User: What surface does this minibinder cover on the Holliday junction branch migration complex subunit RuvA from Bacteroidota?
Target: MFAYLHGAFKHKSPTSVVVDCSGVGYEVHISLYTYGKMESLESGRLWIQQIVREDKHTLYGFIDQVEKELFNYLISVSGIGPNTARLILSGMTPGSVKSAIMSEDHVSFTRVKGVGPKTAKRLIVELKDKIEKISAGQEFGIPTNQSNTSREEALSALITLGFQKAQVLKAIAKVEQTLDEDAETEMWIKTALQQLAG
Starting binder: SRALEKLIRFVLLAVDAAREALDRFERGEAVQSFDPEALAEAERAFEEVRDEYYPPGILQVRSEEEFRERLAALFYRRYDRRRRQ

This is the structural model for those sequences.
């Protein structure tokens, strides 16, 4: 049983990563919540839940133990398998999941592929008392990343869409010398791309 | 140039698709889905730039599957950023 994997992050994508542990590459399935926390990291630790089936072993990875614990609560509910739990944690942060359970908001869960009204209501009923016990203050408190500038939004969008980070940073720095601070995100993107392509 | 205009259009359509998906999510609409018309338009724009020449390393995405993963990531990074406010 794997508790965690610590190594270099290779082949990162929104749904999976390979963790290279001293030359052994482990394929790990991840949520978008975890992807968002680890995308910029070259190496680190992912907490692991191994799911064993008759003919398949699958590793699910999490940025922290609270997300892992929530995943395990979710899969304990009849009708919610590991991939559905990953999708819940991709469409909702751990904090949003806890909040929806506590407020009995089953409708939020029905928006996740594979979760119908009966399953959503069962989820809430079965987890309400359990989820209250996962009330460690900081584990669901995702650091607020306030970006009120169109520059930061443009920077993030270009890097996320697959433009090379070093070149994007260089382009944004040059564009900053010529654009008004109040320029919209579209103008930052447009002008930065002019720098990158030129 | 025409190649640059295609690149700008691609990026803006991808950003708009992710913004619309976030707006739909916040209105309580479908989770993890993009507006089909916005997605199709962004995918067509990606195809137009995929084989265009640009400075080496500028755009590292070459397949539609990777583009869709990147678009989903863009939605979720915007969602995660808003949650951090």
């Amino acid at each position: 049983m794997f508790a965690y994997l610590h190594g270099a992050f290779k082949h990162k994508s929104p749904t999976s990563v390979v963790v290279d542990c001293s030359g052994v590459g482990y394929e790990v399935h991840i949520s978008l919540y975890t992807y968002g926390k680890m995308e910029s990291l070259e190496s680190g630790r992912l907490w692991i839940q191994q799911i064993v089936r008759e003919d398949k072993h699958t590793l699910y990875g999490f940025i922290d133990q609270v997300e892992k614990e929530l995943f395990n609560y979710l899969i304990s509910v009849s009708g919610i398998g590991p991939n559905t739990a990953r999708l819940i944690l991709s469409g909702m942060t751990p904090g949003s999941v806890k909040s929806a359970i506590m407020s009995e908001d089953h409708v939020s869960f029905t928006r996740v592929k594979g979760v119908g009204p009966k399953t959503a209501k069962r989820l809430i009923v079965e987890l309400k008392d359990k989820i209250e016990k996962i009330s460690a203050g900081q584990e669901f408190g995702i650091p607020t990343n306030q970006s009120n500038t169109s520059r930061e939004e443009a920077l993030s969008a270009l890097i996320t869409l697959g433009f090379q980070k070093a070149q994007v940073l260089k382009a944004i720095a040059k564009v900053e010398q010529t654009l008004d601070e109040d320029a919209e995100t579209e103008m930052w993107i447009k002008t930065a791309l002019q720098q990158l392509a030129g | 140039s025409r190649a640059l205009e295609k690149l700008i259009r691609f990026v803006l359509l991808a950003v708009d698709a992710a913004r619309e998906a976030l707006d739909r999510f916040e209105r309580g609409e479908a989770v993890q889905s993009f507006d089909p018309e916005a997605l199709a338009e962004a995918e067509r724009a990606f195809e137009e730039v995929r084989d265009e020449y640009y400075p080496p390393g500028i755009l590292q995405v070459r397949s539609e599957e990777e583009f869709r993963e990147r678009l989903a990531a863009l939605f979720y990074r915007r969602y995660d950023r808003r949650r951090r406010q």

Expert: Its first helix and a loop cover a largely hydrophobic patch around target L161, F163 and L193, while its third helix runs from target T160 toward L32 and T93. All structures and binding verdicts here are computed, with no experiment behind them.

User: The first step is L12Q/L74M/R77E. Binder L12 touches target E186 and I189, L74 touches A157, T160 and L161, and R77 hydrogen-bonds to T160.

Expert: This is predicted to be very harmful. No reliable pose emerges. Making L12 polar and replacing a hydrogen-bond donor with an acid are both plausible causes.

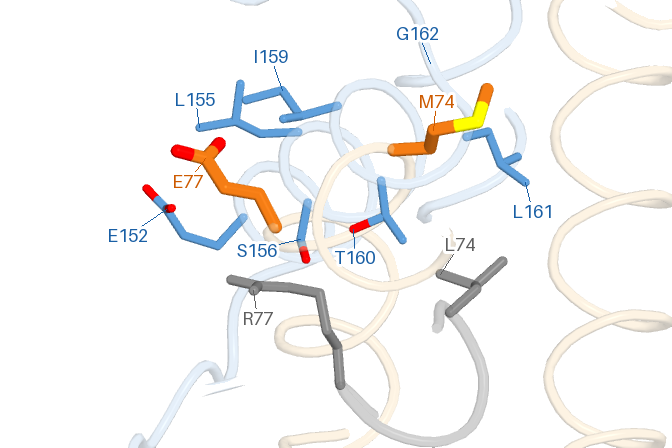
R77E and L74M are overlaid on the earlier pose near target T160 and L161, with old side chains gray, new ones orange and target residues blue. In every panel, a dashed line is a polar contact in that particular model; the description keeps to bonds found in a majority of the models.

User: What about I58Y/R70Y/Y79L? I58 packs against target F163 and L196, with a backbone hydrogen bond to Q164. R70 contacts L161 and bonds to the T160 backbone, and Y79 touches T93.

Expert: The variant is expected to be a much weaker binder. Y58 keeps the packing and bonds to the backbone of target L196 and A197, but the pose shifts. Y70 loses the T160 bond, L79 leaves T93, and binder Q60 loses its backbone bond to target G162. The new bonds apparently cannot compensate.

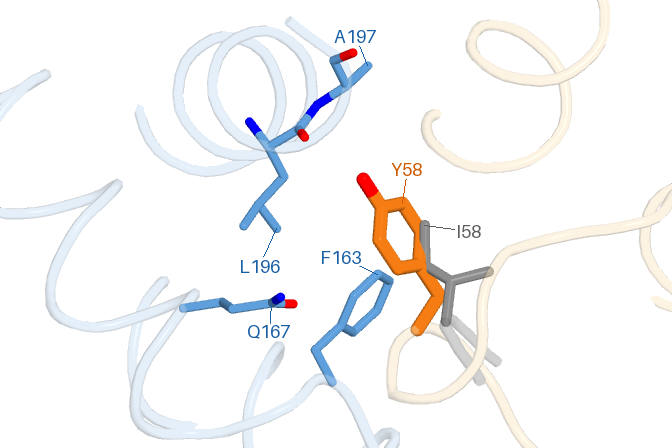
I58Y is shown with target F163, L196 and A197.

User: And V11M/Y76S/R78K? V11 sits among target L158, F163, I189 and L193, Y76 touches L32, S90 and G91, and R78 has no stable partner.

Expert: These substitutions are computed to be strongly unfavorable, and the binder's placement becomes uncertain. Methionine may crowd the valine's pocket, while serine offers little of tyrosine's packing surface.

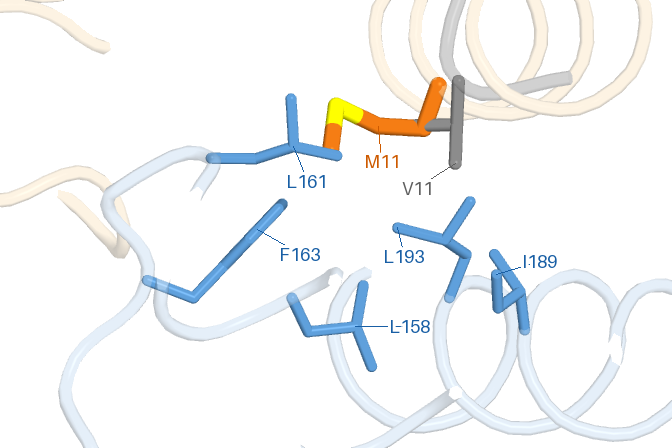
V11M appears among target L158, F163, I189 and L193.

User: Next is I8Y/R19Q/L74Y. I8 rests on target K190 and L193, R19 makes no lasting contact, and L74 lies over A157, T160 and L161.

Expert: It is predicted to bind far more weakly. Y8 keeps its partners and Q19 stays free, but in a shifted pose Y74 loses target L161 and binder L12 loses target I189. The bulky rings may disturb the helices' fit.

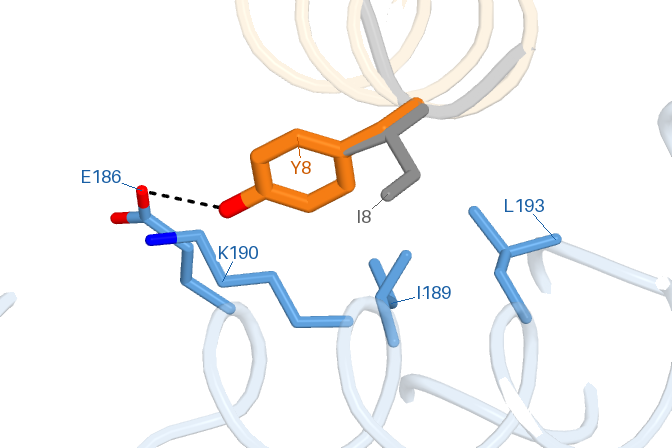
I8Y is drawn beside target K190 and L193.

User: How does L4Q/L12M/R84N fare? L4 packs against target L193 and Q194, L12 against E186 and I189, and R84 has no regular partner.

Expert: It is predicted to impair binding. M12 keeps its contacts and N84 gains none. Q4 gives up target L193 to touch A197 and bond to the Q194 backbone, and the pose moves binder D16 close to target E186. Lost hydrophobic packing and repulsion between these acids could both contribute.

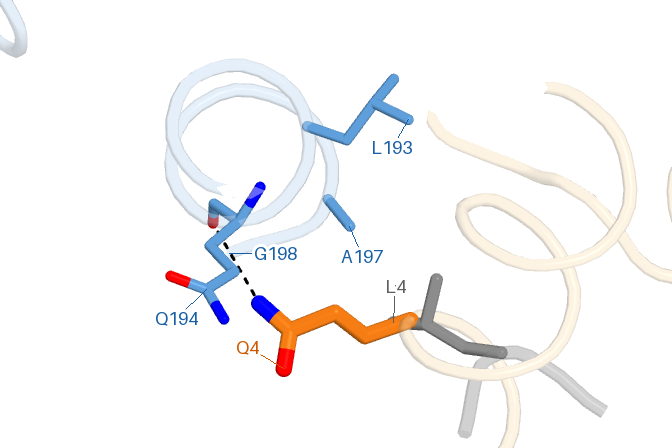
L4Q is shown near target L193, Q194 and A197.

User: Consider I58P/Q60N/Y79F. Besides I58's packing, the backbones of I58 and Q60 bond to target Q164 and G162 respectively, while Y79 touches T93.

Expert: The combination is predicted to be severely harmful. It yields no trustworthy pose. Proline lacks an amide hydrogen and restricts the chain, so it may disrupt the loop's backbone pairing.

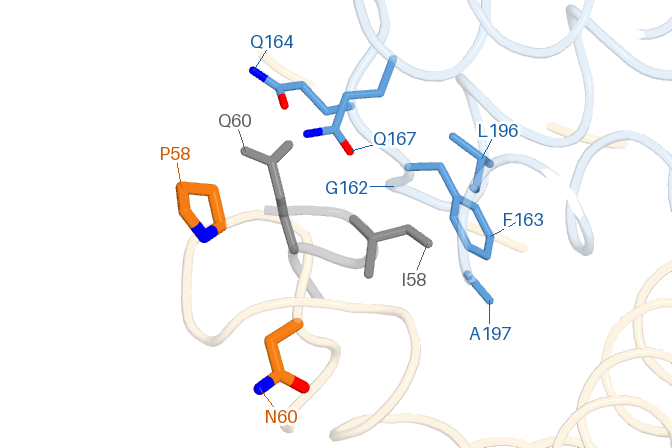
I58P and Q60N are overlaid on the earlier pose by target G162, F163 and Q164.

User: What of Q60R/Y76M/D80E? Q60 makes that G162 bond, Y76 covers target L32, S90 and G91, and D80 has no steady contact.

Expert: This is predicted to improve binding and becomes the current lead. R60 keeps the backbone bond, M76 retains target L32, and E80 stays free. As the pose shifts, binder F25 reaches target L87 and S90, and binder A72 meets target Y35. Flexible methionine may permit a better fit, though its contribution is not isolated.

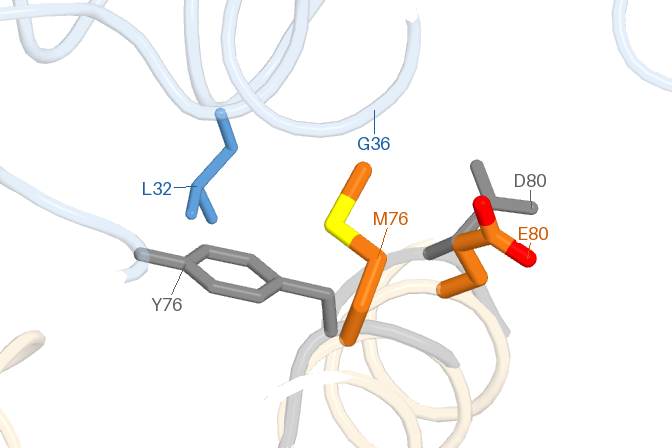
Y76M and D80E are shown with target L32 and G36.

User: From that lead, how about G57V/R60H/R84F? G57 grazes target Q164 and Q167, R60 bonds to G162, and R84 brushes T144, N145 and Q146.

Expert: A much weaker binder is expected. H60 keeps the backbone bond, but V57 makes no stable contact and F84 only skims target I142. The binder shifts, losing contacts with target L87 and Y35. Valine may resist a loop shape that glycine allows.

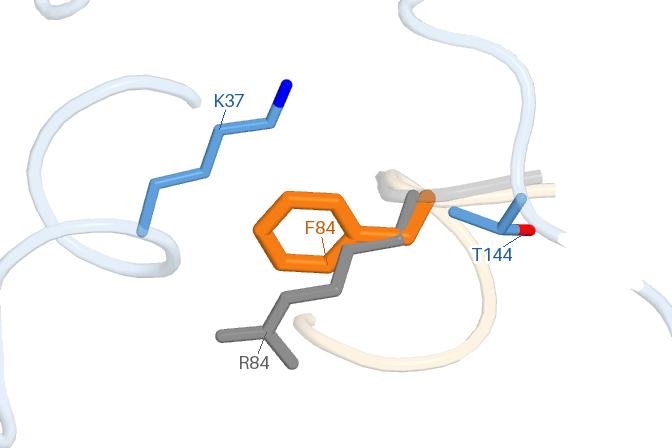
R84F is drawn with target K37 and T144.

User: And L74M/R81K/R83A? L74 touches target A157, T160 and L161, R81 touches E153, and R83 bonds to the G91 backbone.

Expert: This step is computed to be highly unfavorable. M74 keeps all its partners, but K81 and A83 disengage, and binder F25 and A72 lose their contacts in a shifted pose. The arginines may have been steadying the third helix's end.

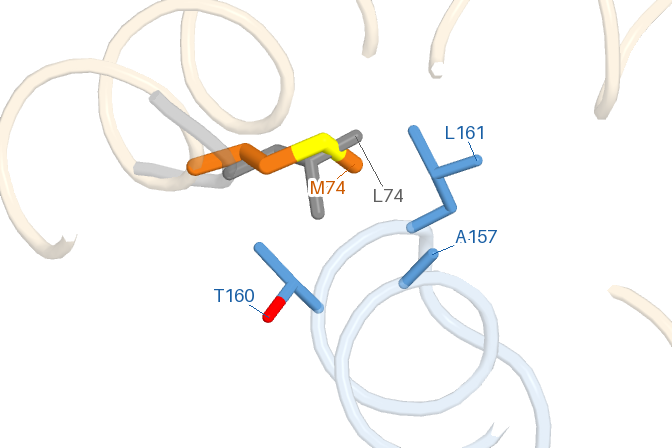
L74M is shown against target A157, T160 and L161.

User: What happens with A72Q/A73L? A72 touches target P14 and Y35, while A73 only grazes Y35, E39 and T160.

Expert: The design is predicted to bind more tightly and takes over as the current lead. Q72 packs against target L32 and G91 and bonds to the G91 backbone, while L73 reaches G36 and T160. The pose shifts, and binder R70 gains a salt bridge to target E39, although binder F25 leaves target L87 and S90. The longer side chains probably fill space the alanines left empty.

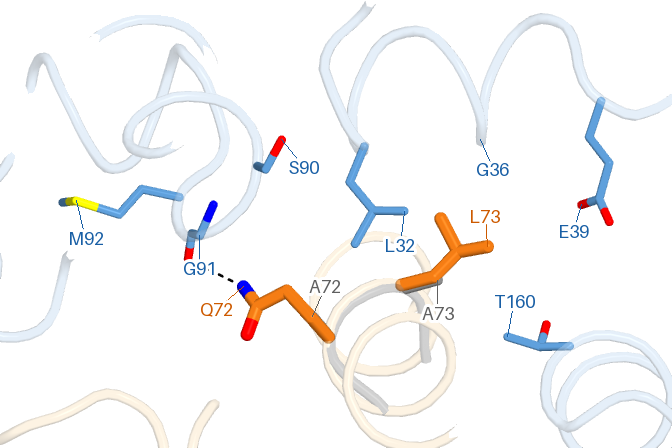
A72Q and A73L appear among target L32, G36, G91 and T160.

User: Next comes Q32P/M76F/E80D. In this lead, binder Q32 touches target R111, M76 touches target L32, Y33, S90 and T93, and E80 forms a salt bridge with K37.

Expert: These substitutions are predicted to be harmful. D80 preserves the salt bridge, but P32 leaves target R111 and F76 loses S90. Binder Y79 and R81 also lose their hold on target T93 and S156, respectively. Stiffer residues may fit these sites less well.

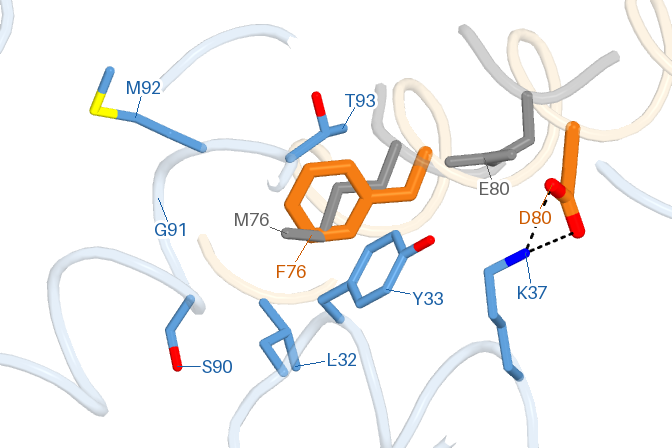
M76F and E80D are shown with target L32, Y33, K37 and T93.

User: How about I58R/R60Y/R78I? I58 packs against target F163, L196 and A197 and bonds to Q164. R60 bonds to G162 and touches Q164, and R78 pairs with E153.

Expert: The variant is expected to be a weaker binder. Y60 keeps the backbone bond, but R58 merely skims the patch and I78 cannot form the salt bridge. A charged side chain probably suits the hydrophobic site at 58 poorly.

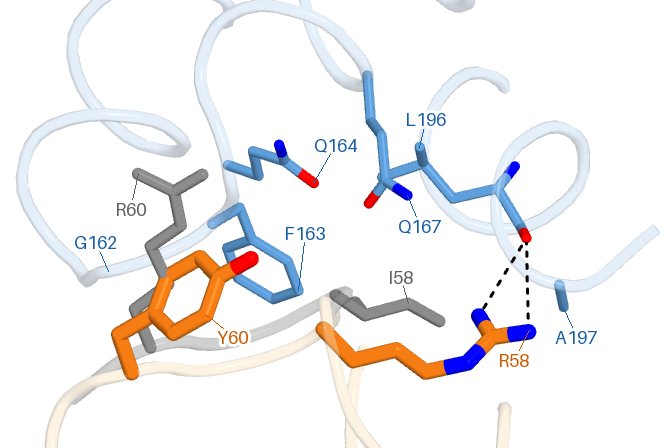
I58R and R60Y are drawn near target G162, F163, Q164 and L196.

User: And Q32I/M76F/R83E? Binder Q32 meets target R111, M76 covers target L32, Y33, S90 and T93, and R83 just brushes E139.

Expert: This is computed to be unfavorable. None of the new residues holds a steady contact, and binder R70 loses its bridge to target E39. Both M76F variants fall behind, which casts suspicion on an aromatic ring there, but both also replace binder Q32.

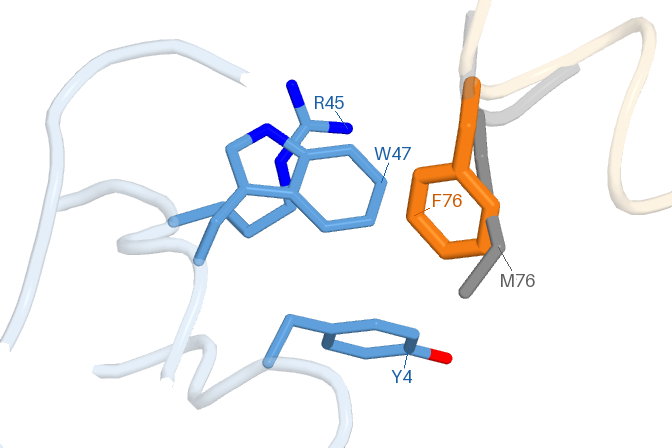
M76F is shown with target Y4, R45 and W47.

User: What about V11M/I58Q/R84Y? V11 sits among target L158, F163, I189 and L193, I58 covers F163, L196 and A197, and R84 grazes I142 and P143.

Expert: It is predicted to impair binding severely. As with the earlier V11M variant, no dependable pose is found. That again suggests a snug pocket, though polar Q58 could also be responsible.

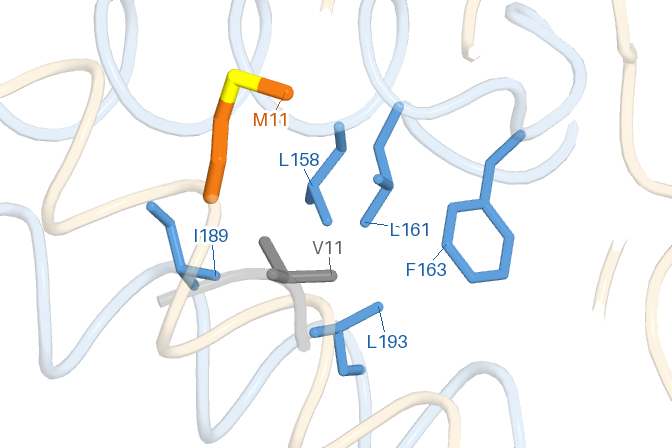
V11M is drawn among target L158, L161, F163, I189 and L193.

User: How does E29D/P56R/E64R do? None of the old residues has a steady target contact.

Expert: This step is predicted to be helpful, making it the current lead. D29 and R64 stay off the target, R56 only brushes target A197, and binder R81 loses its hydrogen bond to target S156. The contacts do not explain the gain.

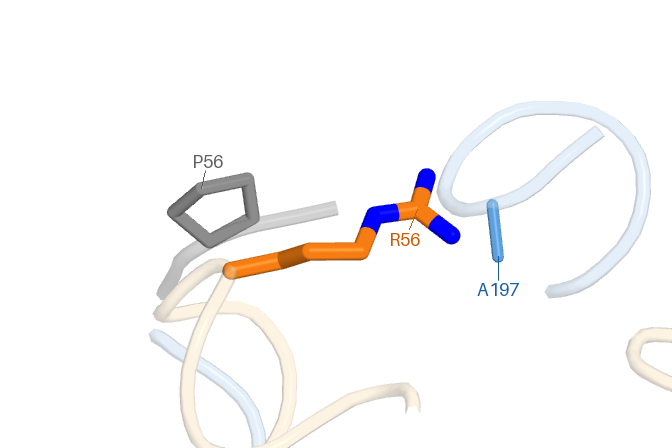
P56R is shown beside target A197.

User: Which design is best overall?

Expert: The one combining Q60R/Y76M/D80E, A72Q/A73L and E29D/P56R/E64R. It has a confidently modelled interface and is predicted to bind far more tightly than the start.
Final binder: SRALEKLIRFVLLAVDAAREALDRFERGDAVQSFDPEALAEAERAFEEVRDEYYPRGILRVRSREEFRERLQLLFMRRYERRRRQ

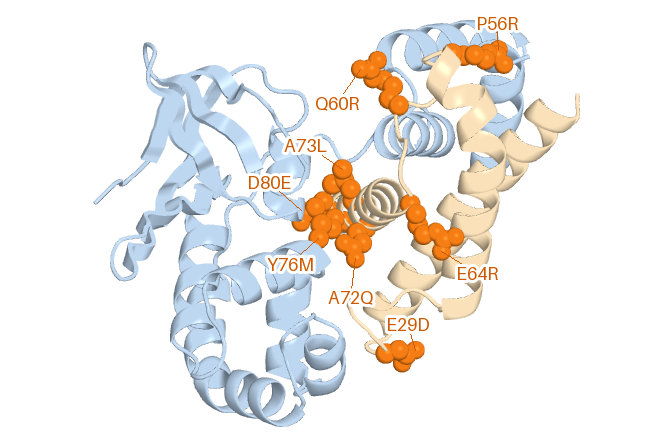
The whole final complex shows the target in pale blue and the binder in pale orange, with side chains that differ from the start as orange spheres.

User: So what does this target want from a binder?

Expert: The predictions favor aliphatic side chains at binder L4, L7, I8, V11, L12 and I58, covering the patch around target F163, I189, L193 and L196. They also favor a loop whose backbone at 58 and 60 pairs with target Q164 and G162; the bond from 60 survives several different side chains.

On the binder's third helix, they favor leucines at 73 and 74 around target T160, glutamine at 72 against target L32, and flexible M76 with Y79 near target T93. Arginines at 70 and 77 both bond to target T160 and pair with E39.

The substitutions to avoid appear to be methionine at 11, proline or polar residues at 58, aromatic rings at 8, 74 or 76, and an acid at 77. Because every step changes several residues together, these preferences remain inferences.